A phenylalanine on a helix of the AP complex sigma subunit offers a binder a broad aromatic ring to rest against. Around it lie charged side chains, a loop with accessible backbone, and a hydrophobic stretch near the end of the chain.

Target sequence: MMQFMLLFSRQGKLRLQKWYVAHPDKLKKKITRELITTVLARKPKMCSFLEWKDVKVVYKRYASLYFCCAMEQEDNELLTLELIHRYVELLDKYFGSVCELDIIFNFEKAYFILDELVLGGELQETSKKNVLKAIAAQDLLQEDEAVDGALREVGLL

The starting design is a 64-residue minibinder with two helices: MEEKFAAKLREAHRELRAAVNRVDAAREYGSGESLADLERRMEARKKDYEFYKRLLQRWRRLMQ

Backbone model:
Amino acid sequence: MMQFMLLFSRQGKLRLQKWYVAHPDKLKKKITRELITTVLARKPKMCSFLEWKDVKVVYKRYASLYFCCAMEQEDNELLTLELIHRYVELLDKYFGSVCELDIIFNFEKAYFILDELVLGGELQETSKKNVLKAIAAQDLLQEDEAVDGALREVGLL
Amino acid sequence: MEEKFAAKLREAHRELRAAVNRVDAAREYGSGESLADLERRMEARKKDYEFYKRLLQRWRRLMQ
């Protein structure tokens, strides 16, 4: 079972955290600070898998963000790595070349997308198409008239 | 046109990052400028960034 997911910057600023195990807030802060420090101290060529305390950790860097996921020793770290890749693909498709700023200003959407992939620490079998449809239905928003207007003014629509 | 829109997006991203950094620094260390003014400027840059992000996305969909 996945225990938590962290997104943080190269500077160590936490941008998103999801916990699937119960811990006091003080312990969560301690774990987060120590893990971020450990991951950021590793050389770029080092393996993306590590054993940290009593859990397995997988991390990957995409753009300006680190995606860091902790799981039980019995869990398959390769499946967790694929989960990280899929989460990045969904964020990238939704935001268009996702970056840290997109997460900072749209953290609720980032959480929603993650919850479609992981429920209660269990990986879900969900197609990218179905996740994106659910997001579109939730937004209930029309096309952006300001953008279309700008394109029409220059003759591109 | 795609490169023109991408260039505007890169500029908007750079401006928003700088505004975020100024707000973060003011919250942590204080500033000679009002936090409310810094936050207002950051919000304006966020709107610019989001506009050019959506503009580039819309253009790419049209070209498919």

All structures and binding effects here come from computation, not experiment. Each design is made from the best one so far, the incumbent, and compared with it. Edits always refer to the binder.

## Design 1: Q57R

Gln57, on the binder's second helix, only grazes target Tyr94, Phe95 and Gly96. What does a longer, positively charged arginine do here?

Prediction: The modelled interaction stays about the same, and the start remains the incumbent. Arg57 hydrogen-bonds to the backbone of target Lys93 and Tyr94, bonds that may only repay the cost of displacing water.

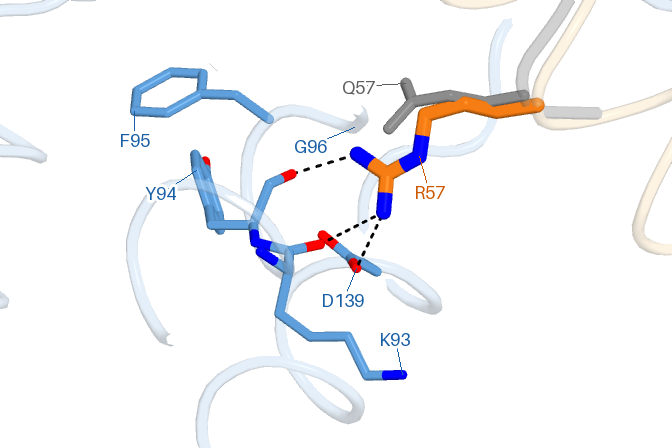
Q57R beside target Lys93, Tyr94, Phe95 and Gly96, with the old side chain in gray, the new one in orange and target residues in blue. Throughout, dashed lines are the polar contacts of just the one model drawn; the text follows the consensus of the predictions, so the two can differ.

## Design 2: E43M

Glu43, on the second helix, has no lasting contact with the target. Does a switch to methionine matter?

Prediction: The modelled interaction gets stronger, and E43M is carried forward. Met43 brushes target Phe105, while binder Met1 leaves target Leu156. A nonpolar side chain plausibly suits the ring's surroundings better than an acid, though so light a touch is a thin explanation.

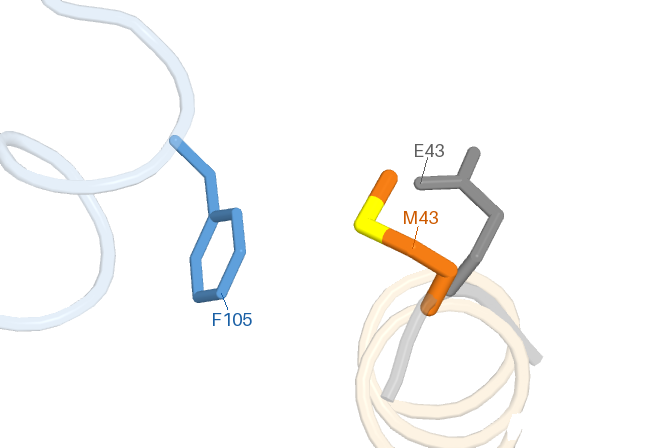
E43M with target Phe105.

## Design 3: R17Q and K46R

On the first helix, Arg17 forms a salt bridge with target Glu100 and rests on Leu101, but sits near the target's positive Arg15. On the second, Lys46 lies against target Phe105. What if they become glutamine and arginine, respectively?

Prediction: Together they strengthen the modelled interaction, and both join the incumbent. Gln17 only skims target Glu100 and Leu101. Arg46 keeps the Phe105 contact and adds a hydrogen bond to its backbone, while binder Asp24 meets target Lys13. Relief of charge repulsion, the added bond, or both could be responsible.

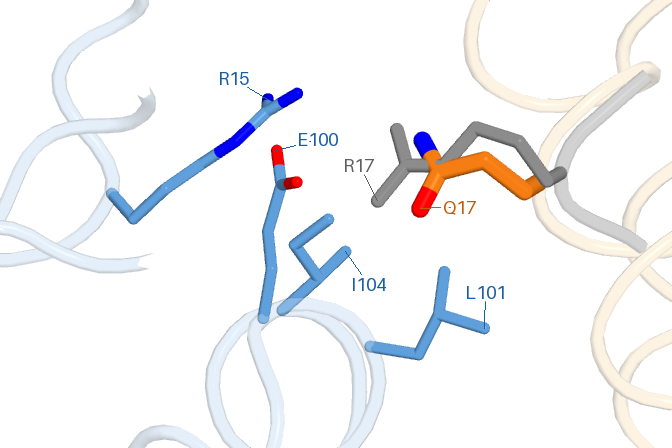
R17Q among target Arg15, Glu100, Leu101 and Ile104.

## Design 4: H13A and K53T

His13, on the first helix, leans on target Leu101. Lys53, on the second, pairs with target Asp102 and hydrogen-bonds to the backbone of Phe95, Gly96 and Ser97. How do shorter side chains fare?

Prediction: The modelled interaction gets far weaker, so neither edit is kept. Ala13 hardly reaches Leu101, Thr53 has no stable partner, and binder Gln57 loses a backbone bond to target Phe95. Losing the lysine's polar network is a likely cause, although H13A may contribute.

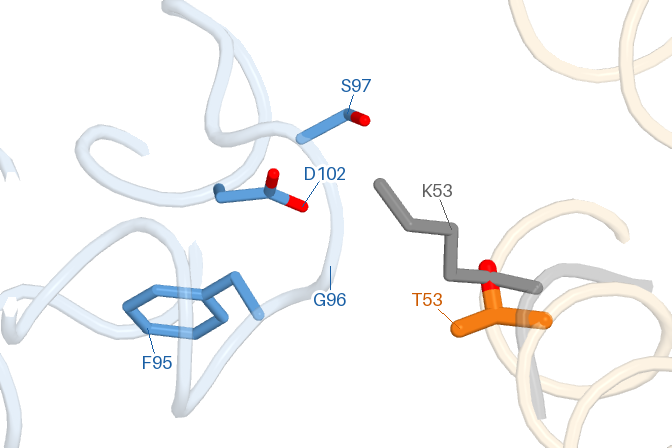
K53T with target Phe95, Gly96, Ser97 and Asp102.

## Design 5: A36E

Ala36 sits on the second helix, clear of the target. What comes of placing a negative charge there?

Prediction: Little changes in the modelled interaction, and the incumbent stands. Glu36 also finds no partner on the target, so its charge probably just faces water.

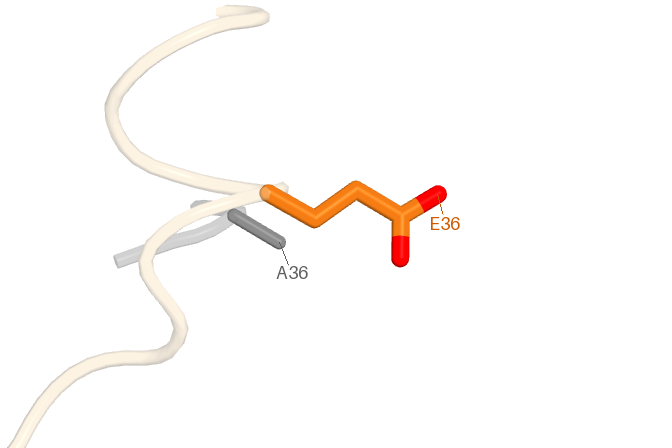
A36E, with no target residue near enough to be drawn.

## Design 6: L16A

Leu16, on the first helix, nestles against target Leu101 and Phe105. What happens when it is trimmed to alanine?

Prediction: A stronger modelled interaction makes this the new incumbent. Ala16 gives up Leu101 but still touches Phe105. Binder Val20 now meets target Ile104, and binder Tyr49 reaches Phe105. The smaller side chain seems to let its neighbours settle against the target, a reminder that a residue can make contacts and still be in the way.

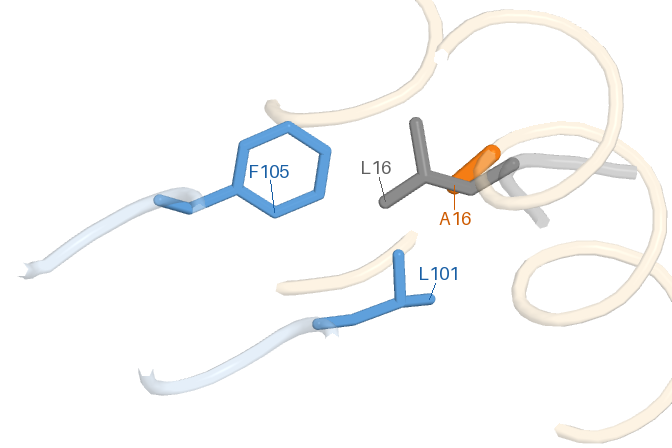
L16A beside target Leu101 and Phe105.

## Design 7: L9Y and W59Y

Leu9, on the first helix, makes no consistent target contact, while Trp59, on the second, rests on target Leu156. What does tyrosine do at both positions?

Prediction: The modelled interaction grows stronger, and both edits are kept. Tyr9 remains off the interface, and Tyr59 touches Leu156 as tryptophan does. These contacts do not explain the gain, and neither edit can be credited alone.

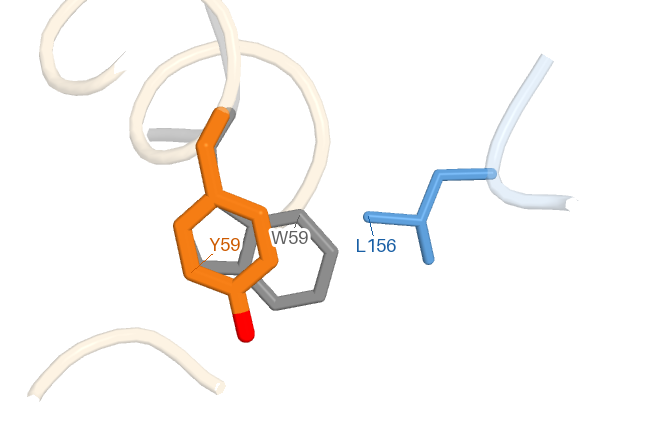
W59Y next to target Leu156.

## Design 8: K53R

In the incumbent, Lys53 bonds to the backbone of target Gly96 and Ser97 and pairs with Asp102. How does arginine, with the same charge, compare?

Prediction: The modelled interaction weakens, and lysine stays. Arg53 retains the salt bridge and lies against target Phe95, but the backbone bonds vanish. Other contacts shift both ways, with binder Glu28 losing target Lys13 and binder Val20 gaining target Leu101, for example. Arginine's broad, flat tip probably fits this loop less well than lysine's compact one.

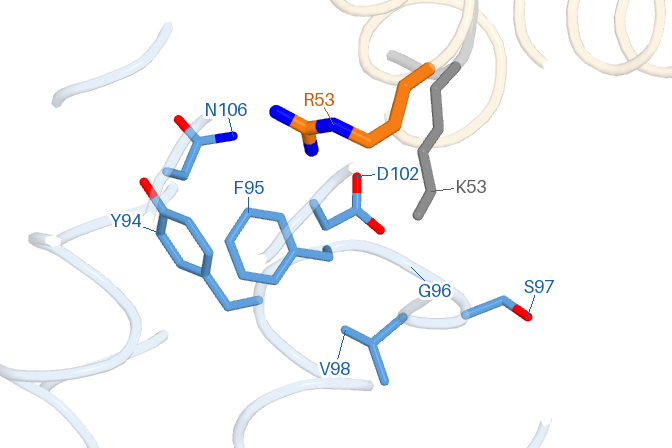
K53R with target Phe95, Gly96, Ser97 and Asp102.

## Design 9: A16W and E28K

Along the first helix, Ala16 touches target Phe105 and Glu28 forms a salt bridge with target Lys13. What follows from a large ring at one position and a reversed charge at the other?

Prediction: The modelled interaction becomes far weaker, and both edits are dropped. No reliable bound arrangement emerges, so the new contacts are unknown. Tryptophan may crowd a spot where alanine outperforms leucine, and Lys28 may repel Lys13, but the effects cannot be separated.

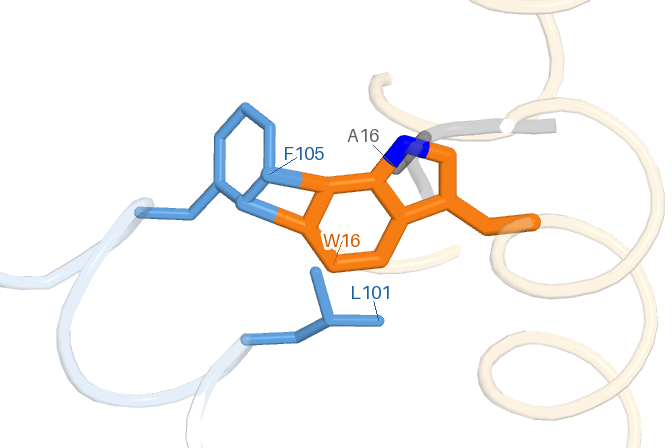
A16W with target Leu101 and Phe105.

## Design 10: Q57R in a new setting

Binder Gln57 now hydrogen-bonds to the backbone of target Phe95 and Gly96. How does arginine behave in this incumbent?

Prediction: The modelled interaction holds roughly level, so Gln57 remains. Arg57 bonds instead to the backbone of target Lys93 and Tyr94 and rests against Gly96. This looks like an even trade between neighbouring stretches of backbone.

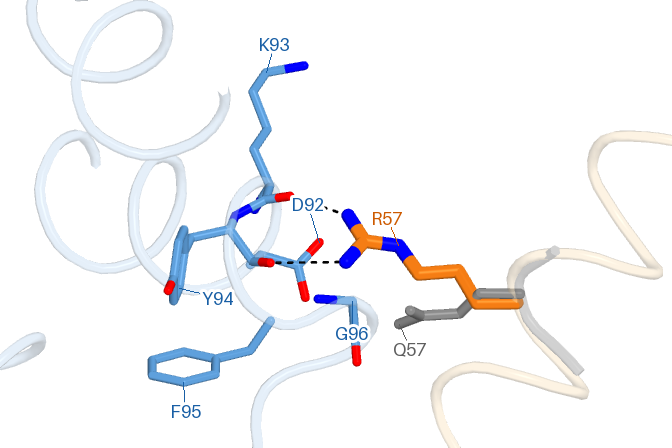
Q57R alongside target Lys93, Tyr94, Phe95 and Gly96.

## Design 11: D24E

Asp24, on the first helix, makes a salt bridge with target Arg15. Does lengthening the acid by one carbon change anything?

Prediction: There is no appreciable shift in the modelled interaction, and Asp24 is retained. Glu24 keeps the bridge and also touches target Lys13, while binder Gln17 settles on target Leu101. The flexible Arg15 can apparently accommodate either acid.

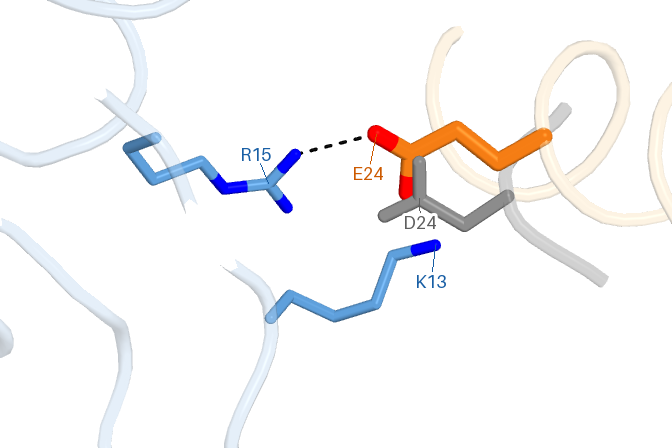
D24E near target Lys13 and Arg15.

## Design 12: K53A

Binder Lys53 links target Asp102 with the backbone of Gly96 and Ser97. What is the effect of cutting it back to alanine, with no other edit?

Prediction: The modelled interaction gets weaker, and the incumbent is unchanged. Ala53 holds on to nothing in the target. Binder Arg46 also loses its hydrogen bond to target Asn106, and binder Gln57 its bonds to target Phe95 and Gly96. This suggests that the lysine helps position its neighbours as well.

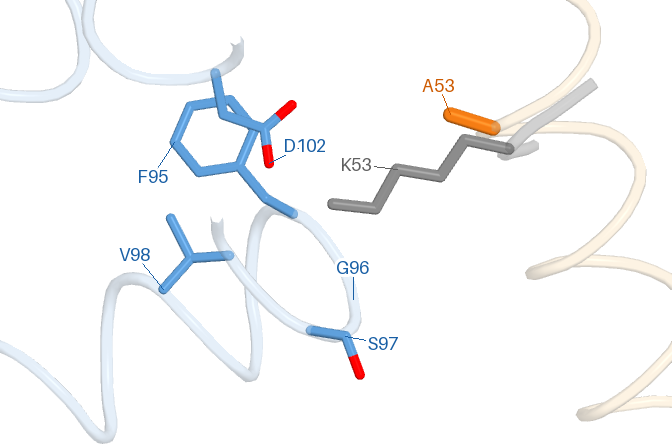
K53A with target Phe95, Gly96, Ser97, Val98 and Asp102.

## Design 13: Y49H and K53I

Binder Tyr49 lies across target Leu101, Asp102 and Phe105 and hydrogen-bonds to Asp102. One helical turn away, Lys53 engages the same acid and the target's loop backbone. How do histidine and isoleucine serve in their places?

Prediction: The result is a far weaker modelled interaction, and neither edit survives. His49 touches only Leu101, and Ile53 makes no lasting contact. Binder Arg46 and Glu50 both let go of target Asn106. Stripping Asp102 of these polar partners is probably costly, though each edit's share is uncertain.

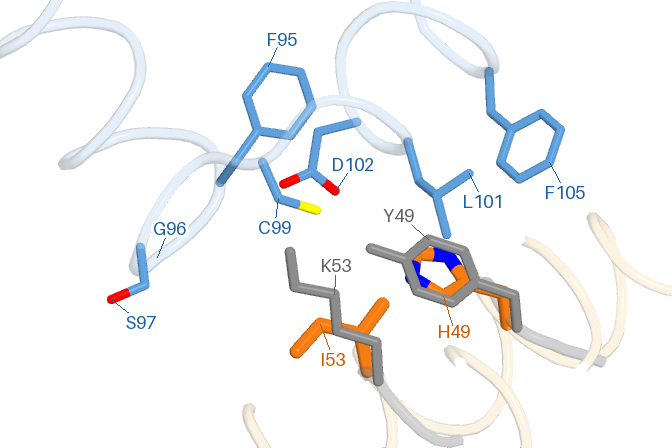
Y49H and K53I among target Gly96, Ser97, Leu101, Asp102 and Phe105.

## Design 14: S34N and Q57R

Ser34, in the loop between the binder's helices, has no regular target partner, while Gln57 bonds to the backbone of target Phe95 and Gly96. What if asparagine in the loop accompanies arginine at 57?

Prediction: The modelled interaction is much as before, and neither edit is adopted. Asn34 stays off the target. Arg57 again bonds to the backbone of target Lys93 and Tyr94 and touches Gly96, apparently the same neutral exchange.

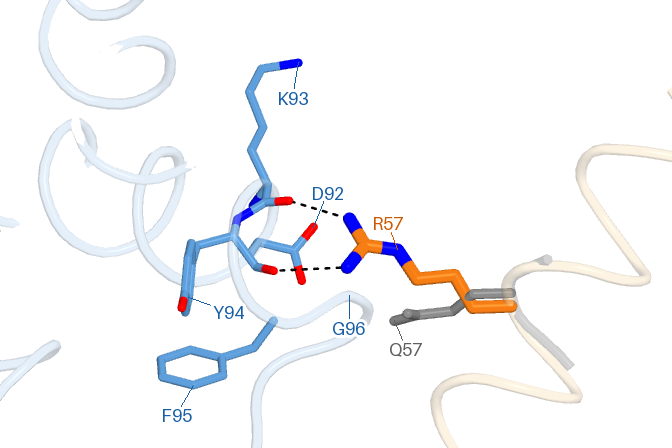
Q57R with target Asp92, Lys93, Tyr94, Phe95 and Gly96.

## Design 15: R46V and F51V

Binder Arg46 lies on target Phe105 and hydrogen-bonds to its backbone and to Asn106. Further along the second helix, Phe51 covers target Ala146 and Val147. What happens with valine at both sites?

Prediction: This pair weakens the modelled interaction and is set aside. Val46 still touches Phe105, but its side chain cannot hydrogen-bond, and Val51 reaches only Ala146. Packing elsewhere rearranges, with gains and losses. The missing bonds, the reduced hydrophobic cover, or both may account for the decline.

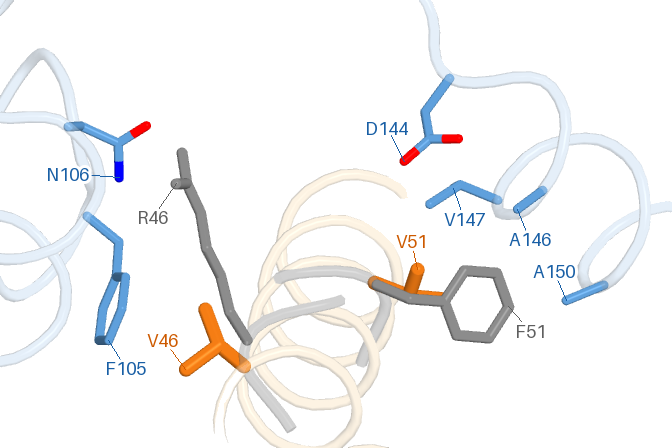
R46V and F51V with target Phe105, Asn106, Ala146 and Val147.

## Design 16: E28D

Binder Glu28 pairs with target Lys13. How does a shorter acid compare?

Prediction: The strength of the modelled interaction hardly moves, and Glu28 stays. Asp28 preserves the salt bridge, and binder Leu62 picks up a contact with target Leu156. As at position 24, the acid's exact length seems unimportant.

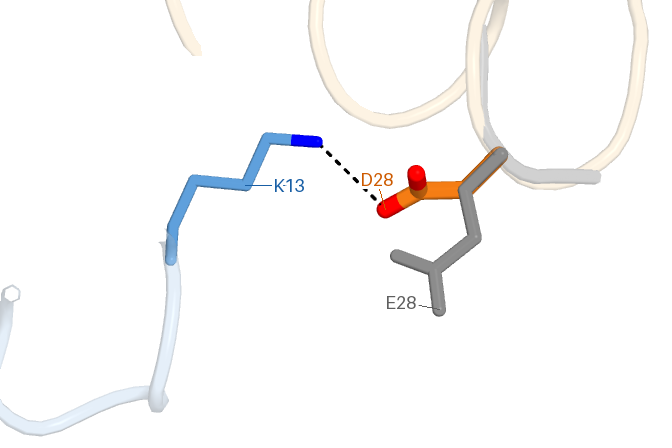
E28D beside target Lys13.

## Design 17: D24A and R46H

Binder Asp24 pairs with target Arg15, while binder Arg46 rests on target Phe105 and bonds to its backbone and to Asn106. What do alanine and histidine make of these positions?

Prediction: The modelled interaction gets far weaker, leaving the incumbent in place. Ala24 loses touch with the target, and His46 contacts Phe105 without the hydrogen bonds. Binder Glu28 parts from target Lys13, and binder Ala16 and Tyr49 come off Phe105. Removing both polar attachments may loosen this whole region, but neither edit is tested alone.

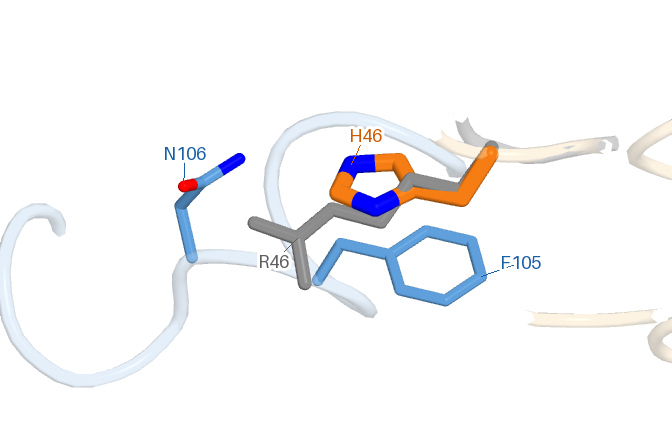
R46H with target Phe105 and Asn106.

## What this target wants

The overall best is design 7, which carries L9Y, L16A, R17Q, E43M, K46R and W59Y. Its modelled interaction is far stronger than the start's, and its interface is predicted with confidence.

Final sequence: MEEKFAAKYREAHREAQAAVNRVDAAREYGSGESLADLERRMMARRKDYEFYKRLLQRYRRLMQ

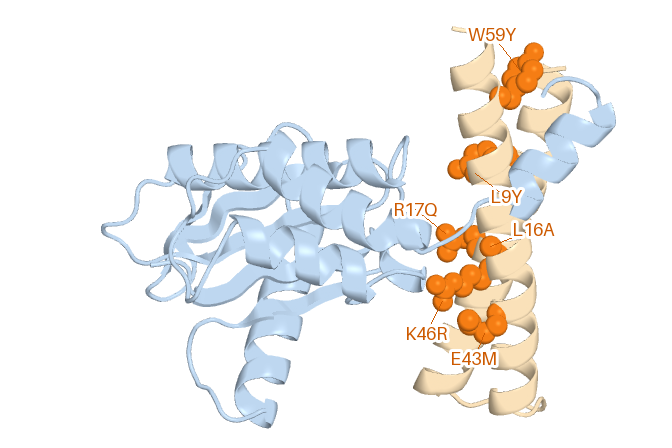
The whole final complex, with the target in pale blue, the binder in pale orange and side chains that differ from the start as orange spheres.

Around target Leu101, Ile104 and Phe105, the predictions favor close packing without crowding, supplied by binder His13, Ala16, Val20, Met42 and Tyr49. Position 16 does best when small, and methionine is preferred to glutamate at 43. Arginine at 46 combines packing with hydrogen bonds, although it is only ever changed alongside another residue.

At target Asp102 and the nearby loop, they favor lysine at binder position 53, which neither arginine nor alanine matches. Binder Tyr49 shares the acid, and either glutamine or arginine at 57 can engage the backbone.

Opposite target Arg15 and Lys13, acids of either length suit binder positions 24 and 28, with a neutral glutamine nearby at 17. The target's hydrophobic stretch from Ala146 to Leu157 is covered by binder Phe5, Phe51, Leu55, Tyr59 and Leu62, while binder Arg58 adds a salt bridge to target Asp148.

The predictions argue most directly against replacing Lys53. On the less certain evidence of paired edits, they also discourage a bulky ring at 16, removing or reversing the charges at 24 and 28, and shrinking His13, Arg46, Tyr49 or Phe51.